The target is a Pop8-like domain-containing protein from Agaricomycetes fungi, annotated as a subunit of ribonucleases P and MRP.

Target sequence: MPSLKTSYHYIRFSVSPPTSDALKIRKTVQDALMQSFGLVAANTYMDVLWLAEDGSEIVLRVGESDASNVMVAVTTSTSSPRLSVTRESPFLPSLLASNINL

The binder is a 122-residue nanobody.

Starting sequence: DVQLVESGGGLVQPGGSLRLSCAASGRTSSILYMGWFRQAPGKEREFIGAIDWETGDTYYALSEKGRFTISRDNSKNTLYLQMNSLRPEDTAVYYCAAIPLNRATYSLKRYWGQGTLVTVSS

In silico complex, binder last:
């Protein structure tokens, strides 16, 4: 049996109010997942790849199969900071072309 | 921090094939993506394709028609571009790029090689 290969998805969020503590943003996402989908979902893999210098935006890497749940959970959450999806893609460089200083 | 050296360019006849290499050195353990771009005289730099350095997943520009294949050799920190069925309009300087992650600052920065010239001429 061939094994399935792990693939990633990348989500760029605006962050309001601006938050420069990546761990706080990560916890906000984990809490949203817990609230929407329960304890197992709170342990969803996520990795912070980029945080804007002013704390207004963040890019997370998640598993491809988890991306929909992460976006749904975050969108329905009322916690602070509030996260809004601005872009998402299976291909990280497409999120970075004009809006991140590369 | 990351250094990239392209090789394998040269003169090739239409319909021919060429394999480009890009050797990465320096802080290579943090590389997330590597990819290929090209720039023909008088034109803007054009994306060809990229590979996720961790997973091996490849991504090609929408304009790419399947003549080029991106691959890697992790043991040599080397990215490859196999170019087949070459045409005169493929004449360009071909550039390698890499995107390492800096986990201390959560920053992403693109690094470029110096390029290798490919000339396709009848």
């Amino acid at each position: 049996m061939p094994s399935l290969k792990t693939s990633y998805h990348y989500i760029r969020f605006s962050v309001s109010p601006p938050t420069s503590d990546a761990l706080k943003i990560r916890k906000t996402v984990q809490d949203a997942l817990m609230q929407s989908f329960g304890l197992v979902a709170a342990n969803t893999y996520m990795d912070v790849l980029w945080l804007a210098e002013d704390g207004s935006e963040i890019v997370l890497r998640v598993g491809e199969s988890d991306a929909s749940n992460v976006m749904v959970a975050v969108t329905t959450s009322t916690s602070s900071p509030r996260l809004s999806v601005t872009r998402e893609s299976p291909f990280l460089p497409s999120l970075l072309a004009s809006n991140i200083n590369l | 921090d990351v250094q990239l050296v392209e090789s394998g360019g040269g003169l090739v006849q239409p319909g021919g094939s060429l394999r480009l290499s890009c050797a990465a050195s320096g802080r290579t353990s943090s590389i997330l993506y590597m990819g290929w771009f090209r720039q023909a005289p008088g034109k803007e730099r054009e994306f060809i394709g990229a590979i996720d350095w961790e997973t091996g997943d490849t991504y090609y520009a929408l304009s790419e028609k399947g003549r080029f294949t991106i691959s890697r050799d992790n043991s040599k920190n080397t990215l490859y571009l196999q170019m087949n069925s070459l045409r005169p309009e493929d004449t360009a300087v071909y550039y390698c790029a890499a995107i390492p992650l800096n986990r201390a600052t959560y920053s992403l920065k693109r690094y470029w090689g110096q390029g290798t010239l490919v000339t396709v001429s009848s």

The site spans target strands bearing Tyr8, Tyr10, Asp47 to Leu51 and Arg61, together with helix and loop residues from Pro90 to Leu102. Numbering is sequential along each chain, with no antibody scheme. Each step is compared with the baseline, the best design so far. However plausible, the structures and binding effects here are only predictions, not measurements.

## Step 1: Arg110Asn

Problem: Arg110, in the binder's CDR3, rests against target Leu102. Should the Arg110Asn variant bind worse than the baseline?

Solution: Yes, it is predicted to bind far worse, and Arg110 stays. No reliable pose emerges, so one can only suppose that this baseline depends on arginine's reach or charge.

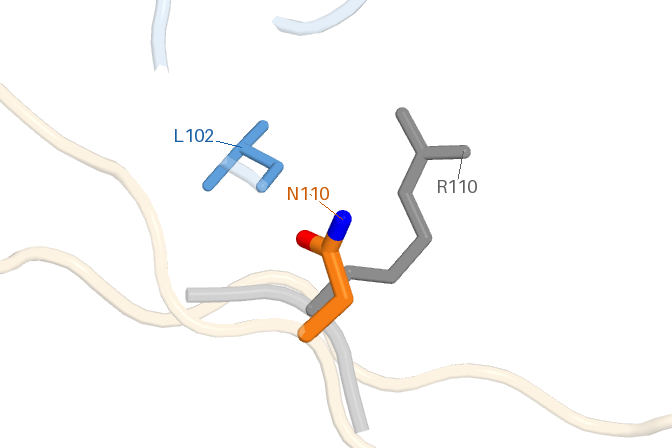
Arg110Asn laid onto the baseline pose near target Leu102, with the old side chain gray, the new one orange and target residues blue. Each close-up shows one of several predicted models, with close polar atoms joined by dashes; the text follows the consensus of the predictions, so the two can differ.

## Step 2: Ile99Tyr

Problem: Ile99 in CDR3 touches target Pro93. Is Ile99Tyr favourable or unfavourable for binding?

Solution: Strongly unfavourable in the prediction, so Ile99 stays. The variant cannot be placed with confidence; perhaps tyrosine is too bulky here.

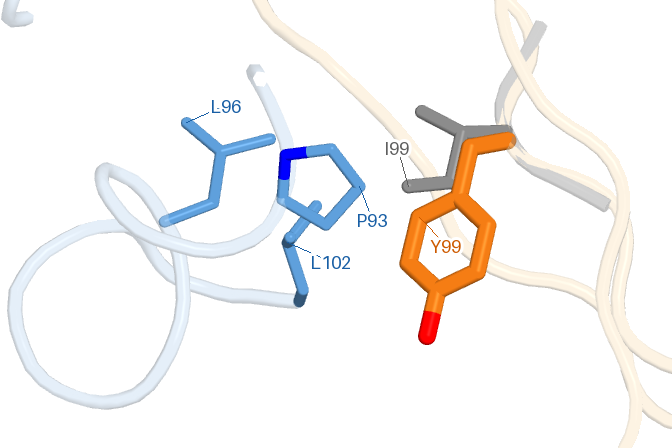
Ile99Tyr laid onto the baseline pose, with target Pro93, Leu96 and Leu102.

## Step 3: Asp57Asn

Problem: Asp57 in CDR2 forms a salt bridge with target Lys5. Is Asp57Asn a gain-of-affinity replacement?

Solution: No, computed affinity is about unchanged, and the baseline stands. Asparagine hydrogen-bonds to the same lysine, while binder Thr55 picks up target Thr6. The charge appears dispensable.

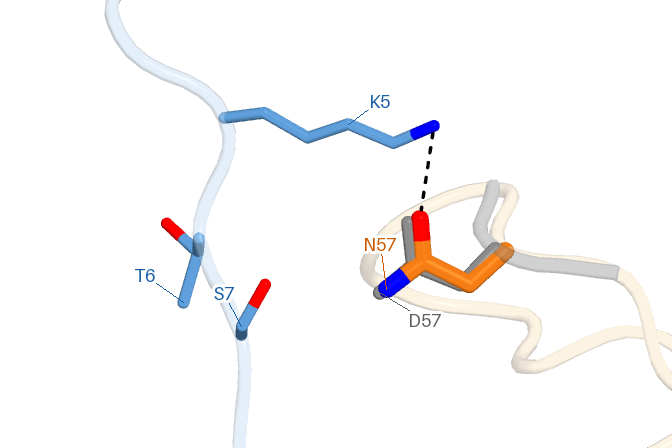
Asp57Asn beside target Lys5, Thr6 and Ser7.

## Step 4: Leu32Phe

Problem: Leu32 in CDR1 only grazes target Leu49, Arg61 and Leu92. Is Leu32Phe likely to strengthen binding?

Solution: No, it is predicted to weaken it, and Leu32 stays. The ring meets both target leucines and binder Tyr106 gains packing against target Leu51, but binder Glu54 loses its hydrogen bond and packing with target Tyr8. That loss may outweigh the gains.

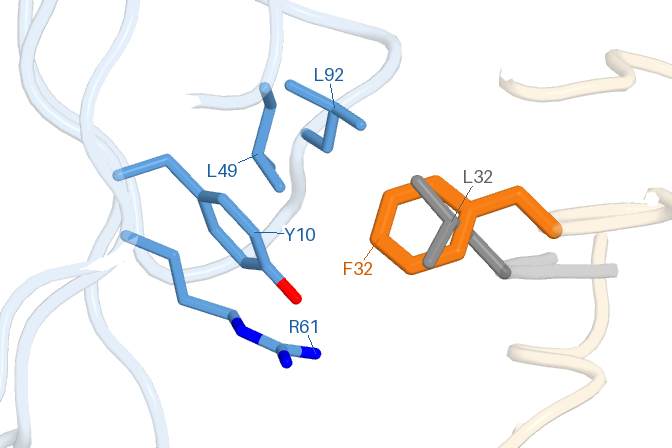
Leu32Phe among target Tyr10, Leu49, Arg61 and Leu92.

## Step 5: Arg110Phe

Problem: Arg110Phe puts a ring where the CDR3 arginine meets target Leu102. What is the verdict: tighter, looser or the same?

Solution: Much looser, as modelled, so the baseline stands. There is no dependable pose to interpret, but hydrophobic bulk apparently cannot stand in for arginine.

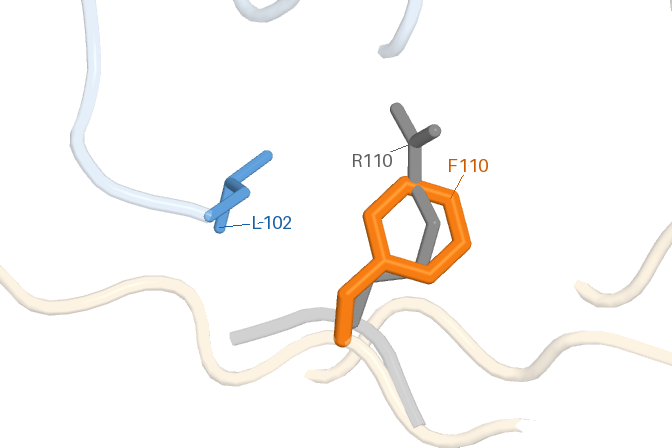
Arg110Phe laid onto the baseline pose near target Leu102.

## Step 6: Gly56Tyr and Tyr106Arg

Problem: Gly56 in CDR2 has no lasting target contact. Tyr106 in CDR3 lies against target Ala22, Val48 and Trp50, and shares a backbone hydrogen bond with target Leu51. Would you keep or drop Gly56Tyr with Tyr106Arg?

Solution: Drop it; predicted binding suffers badly. Binder Tyr56 finds no steady partner. Arg106 retains the backbone bond, forms a salt bridge with target Asp47, and both touches target Val48 and hydrogen-bonds to its backbone. Lost packing against target Ala22 and Trp50 may be the cost, though neither replacement is tested alone.

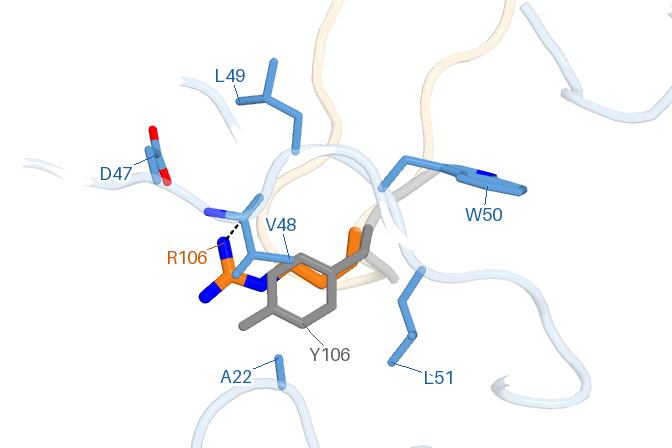
Tyr106Arg with target Ala22, Asp47, Val48, Trp50 and Leu51.

## Step 7: Leu101Met

Problem: Leu101 in CDR3 leans on target Leu49. Should the Leu101Met variant bind worse than the baseline?

Solution: No, it is expected to bind about the same, and Leu101 stays. Methionine covers the same target leucine, and binder Tyr106 adds packing against target Leu51. Either hydrophobic chain seems adequate.

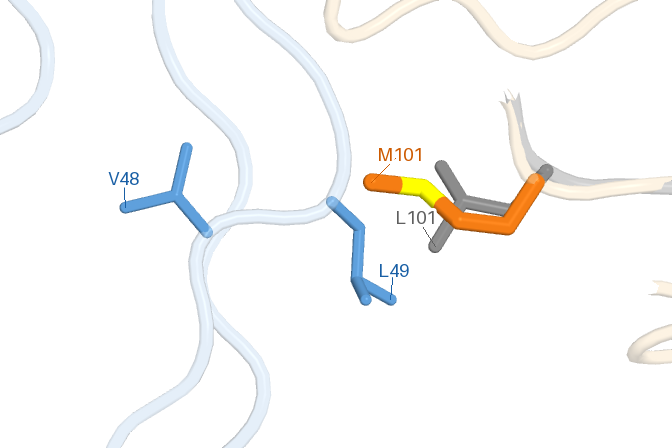
Leu101Met beside target Val48 and Leu49.

## Step 8: Tyr33Phe

Problem: Tyr33 in CDR1 hydrogen-bonds to target Tyr10 and sits against target Phe91, Leu92 and Pro93. Is Tyr33Phe favourable or unfavourable?

Solution: Favourable in the prediction, and Phe33 enters the baseline. The ring keeps its packing and now rests against target Tyr10 without the hydrogen bond. Binder Tyr106 also gains packing against target Leu51. In this largely nonpolar patch, burying a hydroxyl probably costs more than its bond repays.

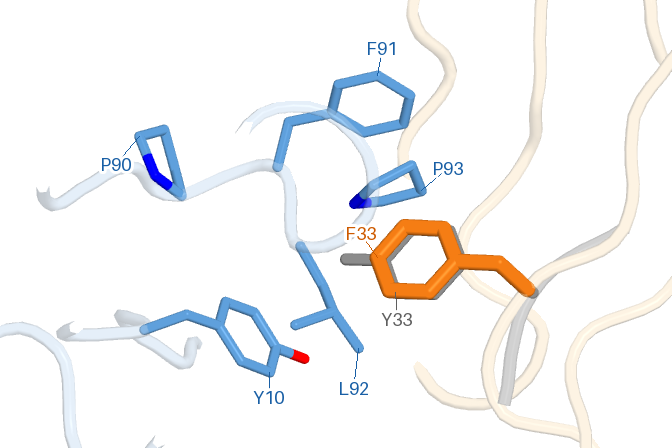
Tyr33Phe among target Tyr10, Phe91, Leu92 and Pro93.

## Step 9: Phe33Ser

Problem: Binder Phe33 now touches target Tyr10, Phe91, Leu92 and Pro93. Is Phe33Ser a gain-of-affinity replacement?

Solution: No, it sharply reduces predicted affinity, and Phe33 stays. Serine reaches only target Pro93, and target Leu92 exchanges contact with binder Leu108 for binder Leu32. A small polar group probably leaves the ring's space unfilled.

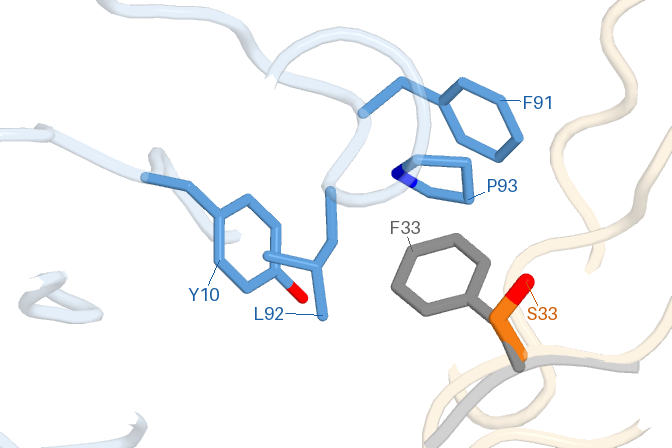
Phe33Ser with target Tyr10, Phe91, Leu92 and Pro93.

## Step 10: Phe33Leu and Leu101Phe

Problem: Binder Phe33 spans target Tyr10 and Phe91 to Pro93, while binder Leu101 meets target Leu49. Is Phe33Leu with Leu101Phe likely to strengthen binding?

Solution: No, the pair is predicted to weaken it greatly and is discarded. Phe101 still meets target Leu49, but Leu33 misses both target rings. Binder Ile99 and Leu108 also lose target Pro93 and Leu92, respectively. Lost aromatic packing is a plausible cause, though bulk at position 101 may contribute.

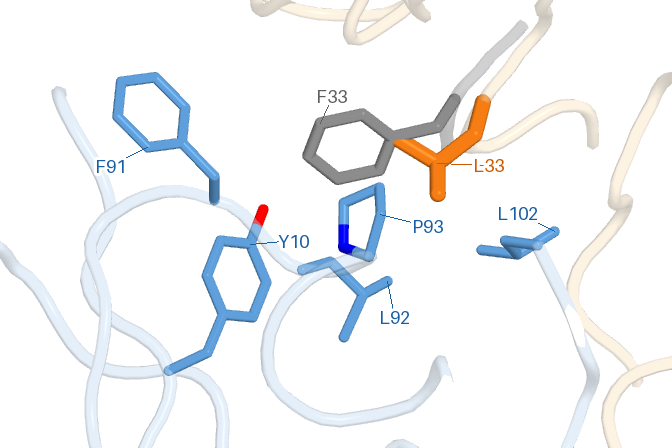
Phe33Leu with target Tyr10, Phe91, Leu92 and Pro93.

## Step 11: Ile99Leu and Pro100Thr

Problem: In CDR3, Ile99 touches target Pro93 and Pro100 has no regular target partner. Does Ile99Leu with Pro100Thr make binding tighter, looser or the same?

Solution: Tighter, as computed, and both join the baseline. Leu99 trades target Pro93 for target Leu92 and Leu96, binder Leu108 releases target Leu92, and Thr100 makes no steady contact. Leucine's shape may suit this patch, or removing proline may relax the loop; the effects cannot be separated.

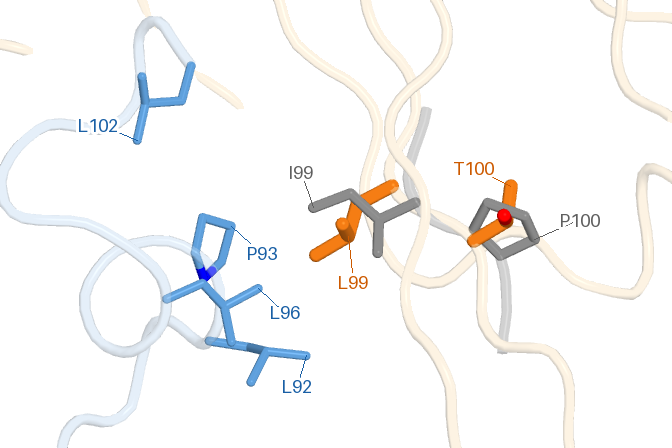
Ile99Leu and Pro100Thr with target Leu92, Pro93, Leu96 and Leu102.

## Step 12: Arg110Asn

Problem: Binder Arg110 now both touches target Leu102 and hydrogen-bonds to its backbone. On this baseline, would you keep Arg110Asn or drop it?

Solution: Either way; predicted binding hardly shifts, and Arg110 stays. Asn110 has no stable contact, but binder Leu62 reaches target Leu102. The contrast with step 1 suggests that the replacements adopted since then make the interface less reliant on arginine.

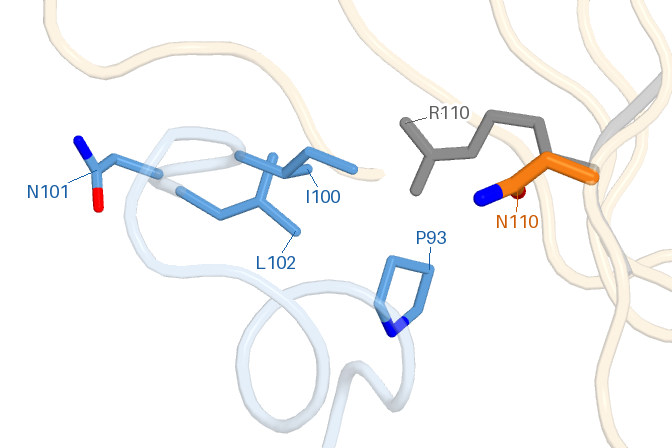
Arg110Asn with target Pro93, Ile100, Asn101 and Leu102.

## Step 13: Asp57Glu

Problem: Binder Asp57 now only brushes target Lys5 and Ser7. Should the Asp57Glu variant bind worse than the baseline?

Solution: No, modelled binding is about the same, and Asp57 stays. Glutamate merely skims target Ser7, consistent with a peripheral position that contributes little.

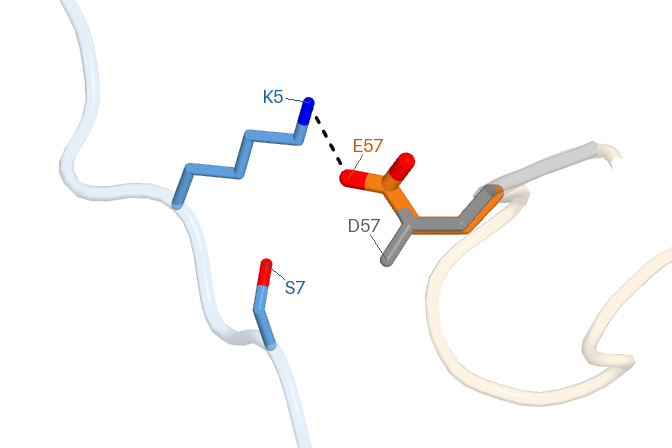
Asp57Glu beside target Lys5 and Ser7.

## Step 14: Leu32Phe

Problem: Binder Leu32 still makes only glancing contact with target Leu49, Arg61 and Leu92. With Phe33 as its neighbour, is Leu32Phe favourable or unfavourable?

Solution: Unfavourable again by prediction, so Leu32 stays. Phe32 engages target Tyr10, Leu49 and Leu92, but binder Phe33 loses target Tyr10, and binder Glu54 again lets go of target Tyr8. The added ring seems to displace useful contacts.

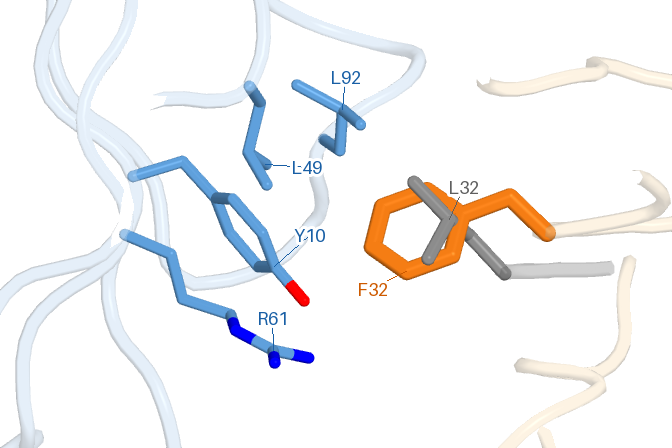
Leu32Phe with target Tyr10, Leu49, Arg61 and Leu92.

## Step 15: Phe33Gly and Tyr106His

Problem: Binder Phe33 covers target Tyr10 and Phe91 to Pro93. Binder Tyr106 lies against target Ala22, Val48, Trp50 and Leu51, with a backbone bond to the last. Does Phe33Gly with Tyr106His gain affinity?

Solution: No, predicted affinity falls steeply, and the baseline stands. No trustworthy pose results. Removing one ring and shrinking another may undermine both patches, but each replacement's share is unknown.

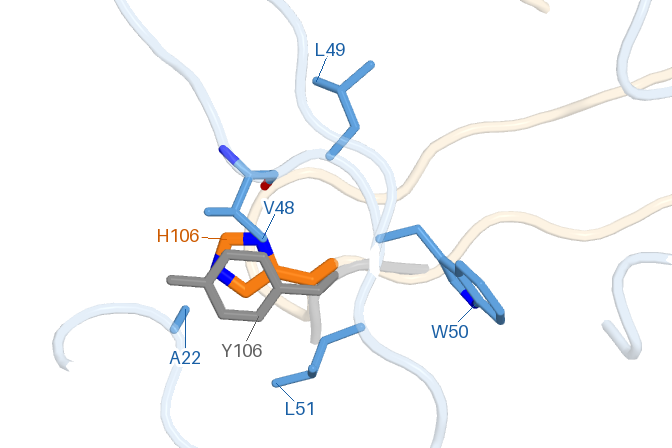
Tyr106His with target Ala22, Val48, Trp50 and Leu51.

## Step 16: Phe33Glu and Asp57Glu

Problem: Binder Phe33 rests on target Tyr10 and Phe91 to Pro93, while binder Asp57 grazes target Lys5 and Ser7. Is Phe33Glu with Asp57Glu likely to strengthen binding?

Solution: No, much weaker binding is predicted, and neither is adopted. The pose shifts: Glu33 hydrogen-bonds to target Ser94 and the backbone of target Leu95 and Leu96, while Glu57 skims target Pro90 and Phe91. Despite some new packing, binder Phe47 and Ala50 lose target Phe91, and binder Tyr59 loses its bond to target Pro90. Since Asp57Glu alone looks neutral, the likelier cause is a charge at the nonpolar ring's position.

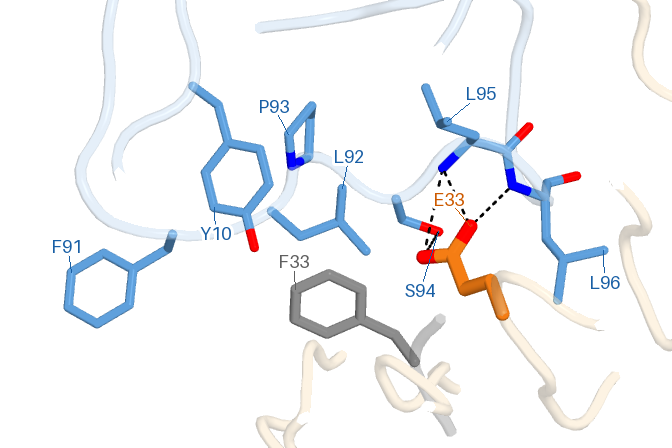
Phe33Glu with target Tyr10 and Phe91 to Leu96.

## Step 17: Ala50Ile

Problem: Ala50 in CDR2 abuts target Phe91. What is the verdict on Ala50Ile: tighter, looser or the same?

Solution: Far looser in the prediction, so Ala50 stays. Isoleucine reaches target Phe91 and Pro93, but binder Phe33 loses both, and binder Tyr106 loses packing against target Leu51. The larger side chain probably crowds Phe33 out.

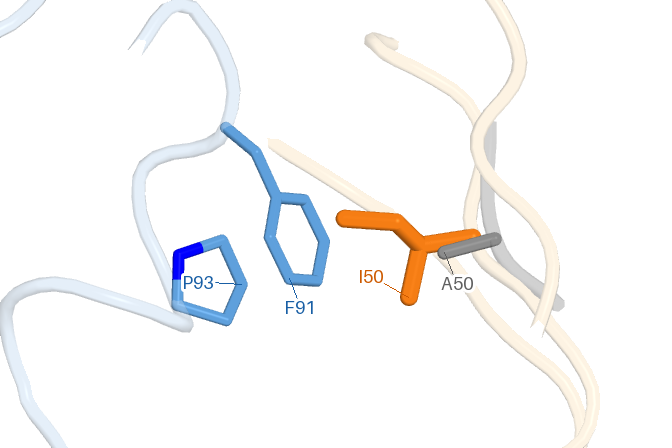
Ala50Ile beside target Phe91 and Pro93.

## Step 18: Phe33His

Problem: Phe33His changes the binder ring that touches target Tyr10, Phe91, Leu92 and Pro93. Would you keep this variant or drop it?

Solution: Drop it; computed binding suffers. Histidine loses target Tyr10 while holding the rest, and binder Asp57 gains a hydrogen bond to target Ser7. A smaller, more polar ring appears to be only a partial substitute.

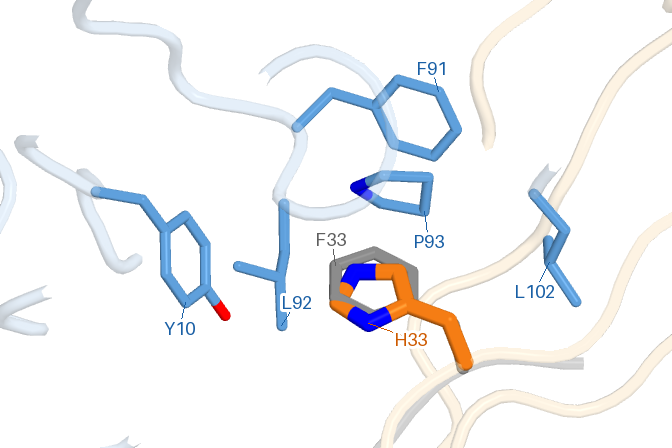
Phe33His among target Tyr10, Phe91, Leu92 and Pro93.

## Step 19: Leu101Val

Problem: Binder Leu101 still contacts target Leu49. Should the Leu101Val variant bind worse than the baseline?

Solution: No, it is predicted to bind better and becomes the baseline. Valine keeps target Leu49, while the binder's Leu99 and framework Phe37 both gain target Leu102. The shorter chain may let CDR3 settle more snugly, an indirect benefit.

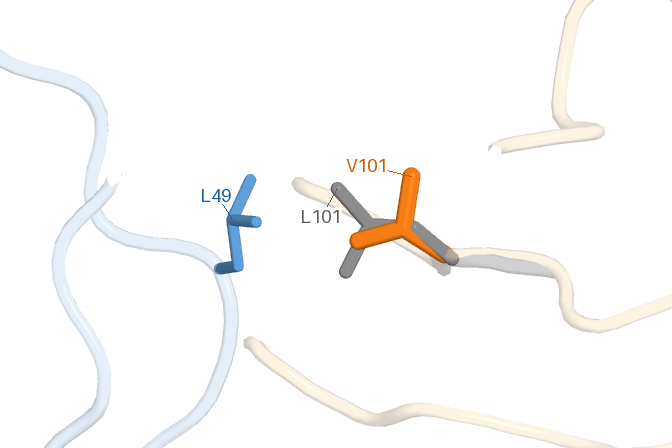
Leu101Val beside target Leu49.

## The resulting design

The best design carries Tyr33Phe, Ile99Leu, Pro100Thr and Leu101Val. It is predicted to bind far better than the start, with a confidently modelled interface.

Final sequence: DVQLVESGGGLVQPGGSLRLSCAASGRTSSILFMGWFRQAPGKEREFIGAIDWETGDTYYALSEKGRFTISRDNSKNTLYLQMNSLRPEDTAVYYCAALTVNRATYSLKRYWGQGTLVTVSS

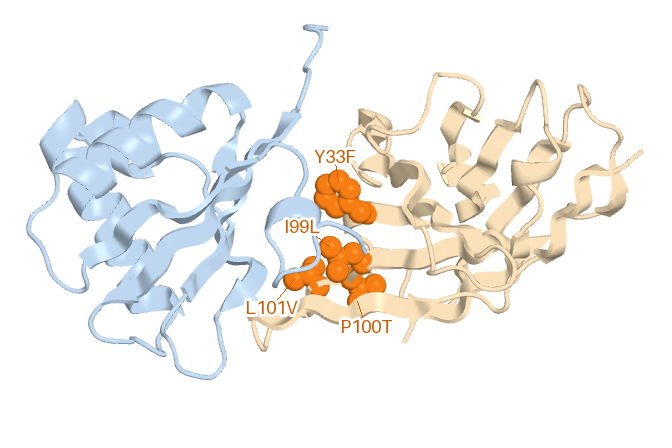
The whole final complex, with the target pale blue, the binder pale orange and side chains that differ from the start as orange spheres.

## What this target wants

The predictions favour closely fitted hydrophobic side chains. Binder position 33 does best with phenylalanine against target Tyr10 and Phe91 to Pro93, while a small Ala50 and a Leu32 appear to leave it room. In CDR3, they favour Leu99, paired with Thr100, against target Leu92, Leu96 and Leu102, and a compact Val101 on target Leu49. Binder Tyr106 and Leu108 cover target Trp50; the tyrosine looks worth keeping, though it is never replaced alone.

Polar contacts complete the modelled interface: binder Glu54 with target Tyr8 and Arg61, binder Tyr59 with target Pro90, and binder Arg103 with target Asp47, none tested directly. Binder position 57 accepts aspartate, asparagine or glutamate. Arginine is the safer choice at binder position 110, where asparagine is tolerated only in an improved baseline.

The predictions argue against small, polar or charged residues at binder position 33, and against extra bulk at 32, 50 and 99. At 32 and 50, a larger side chain gains contacts of its own at its neighbours' expense.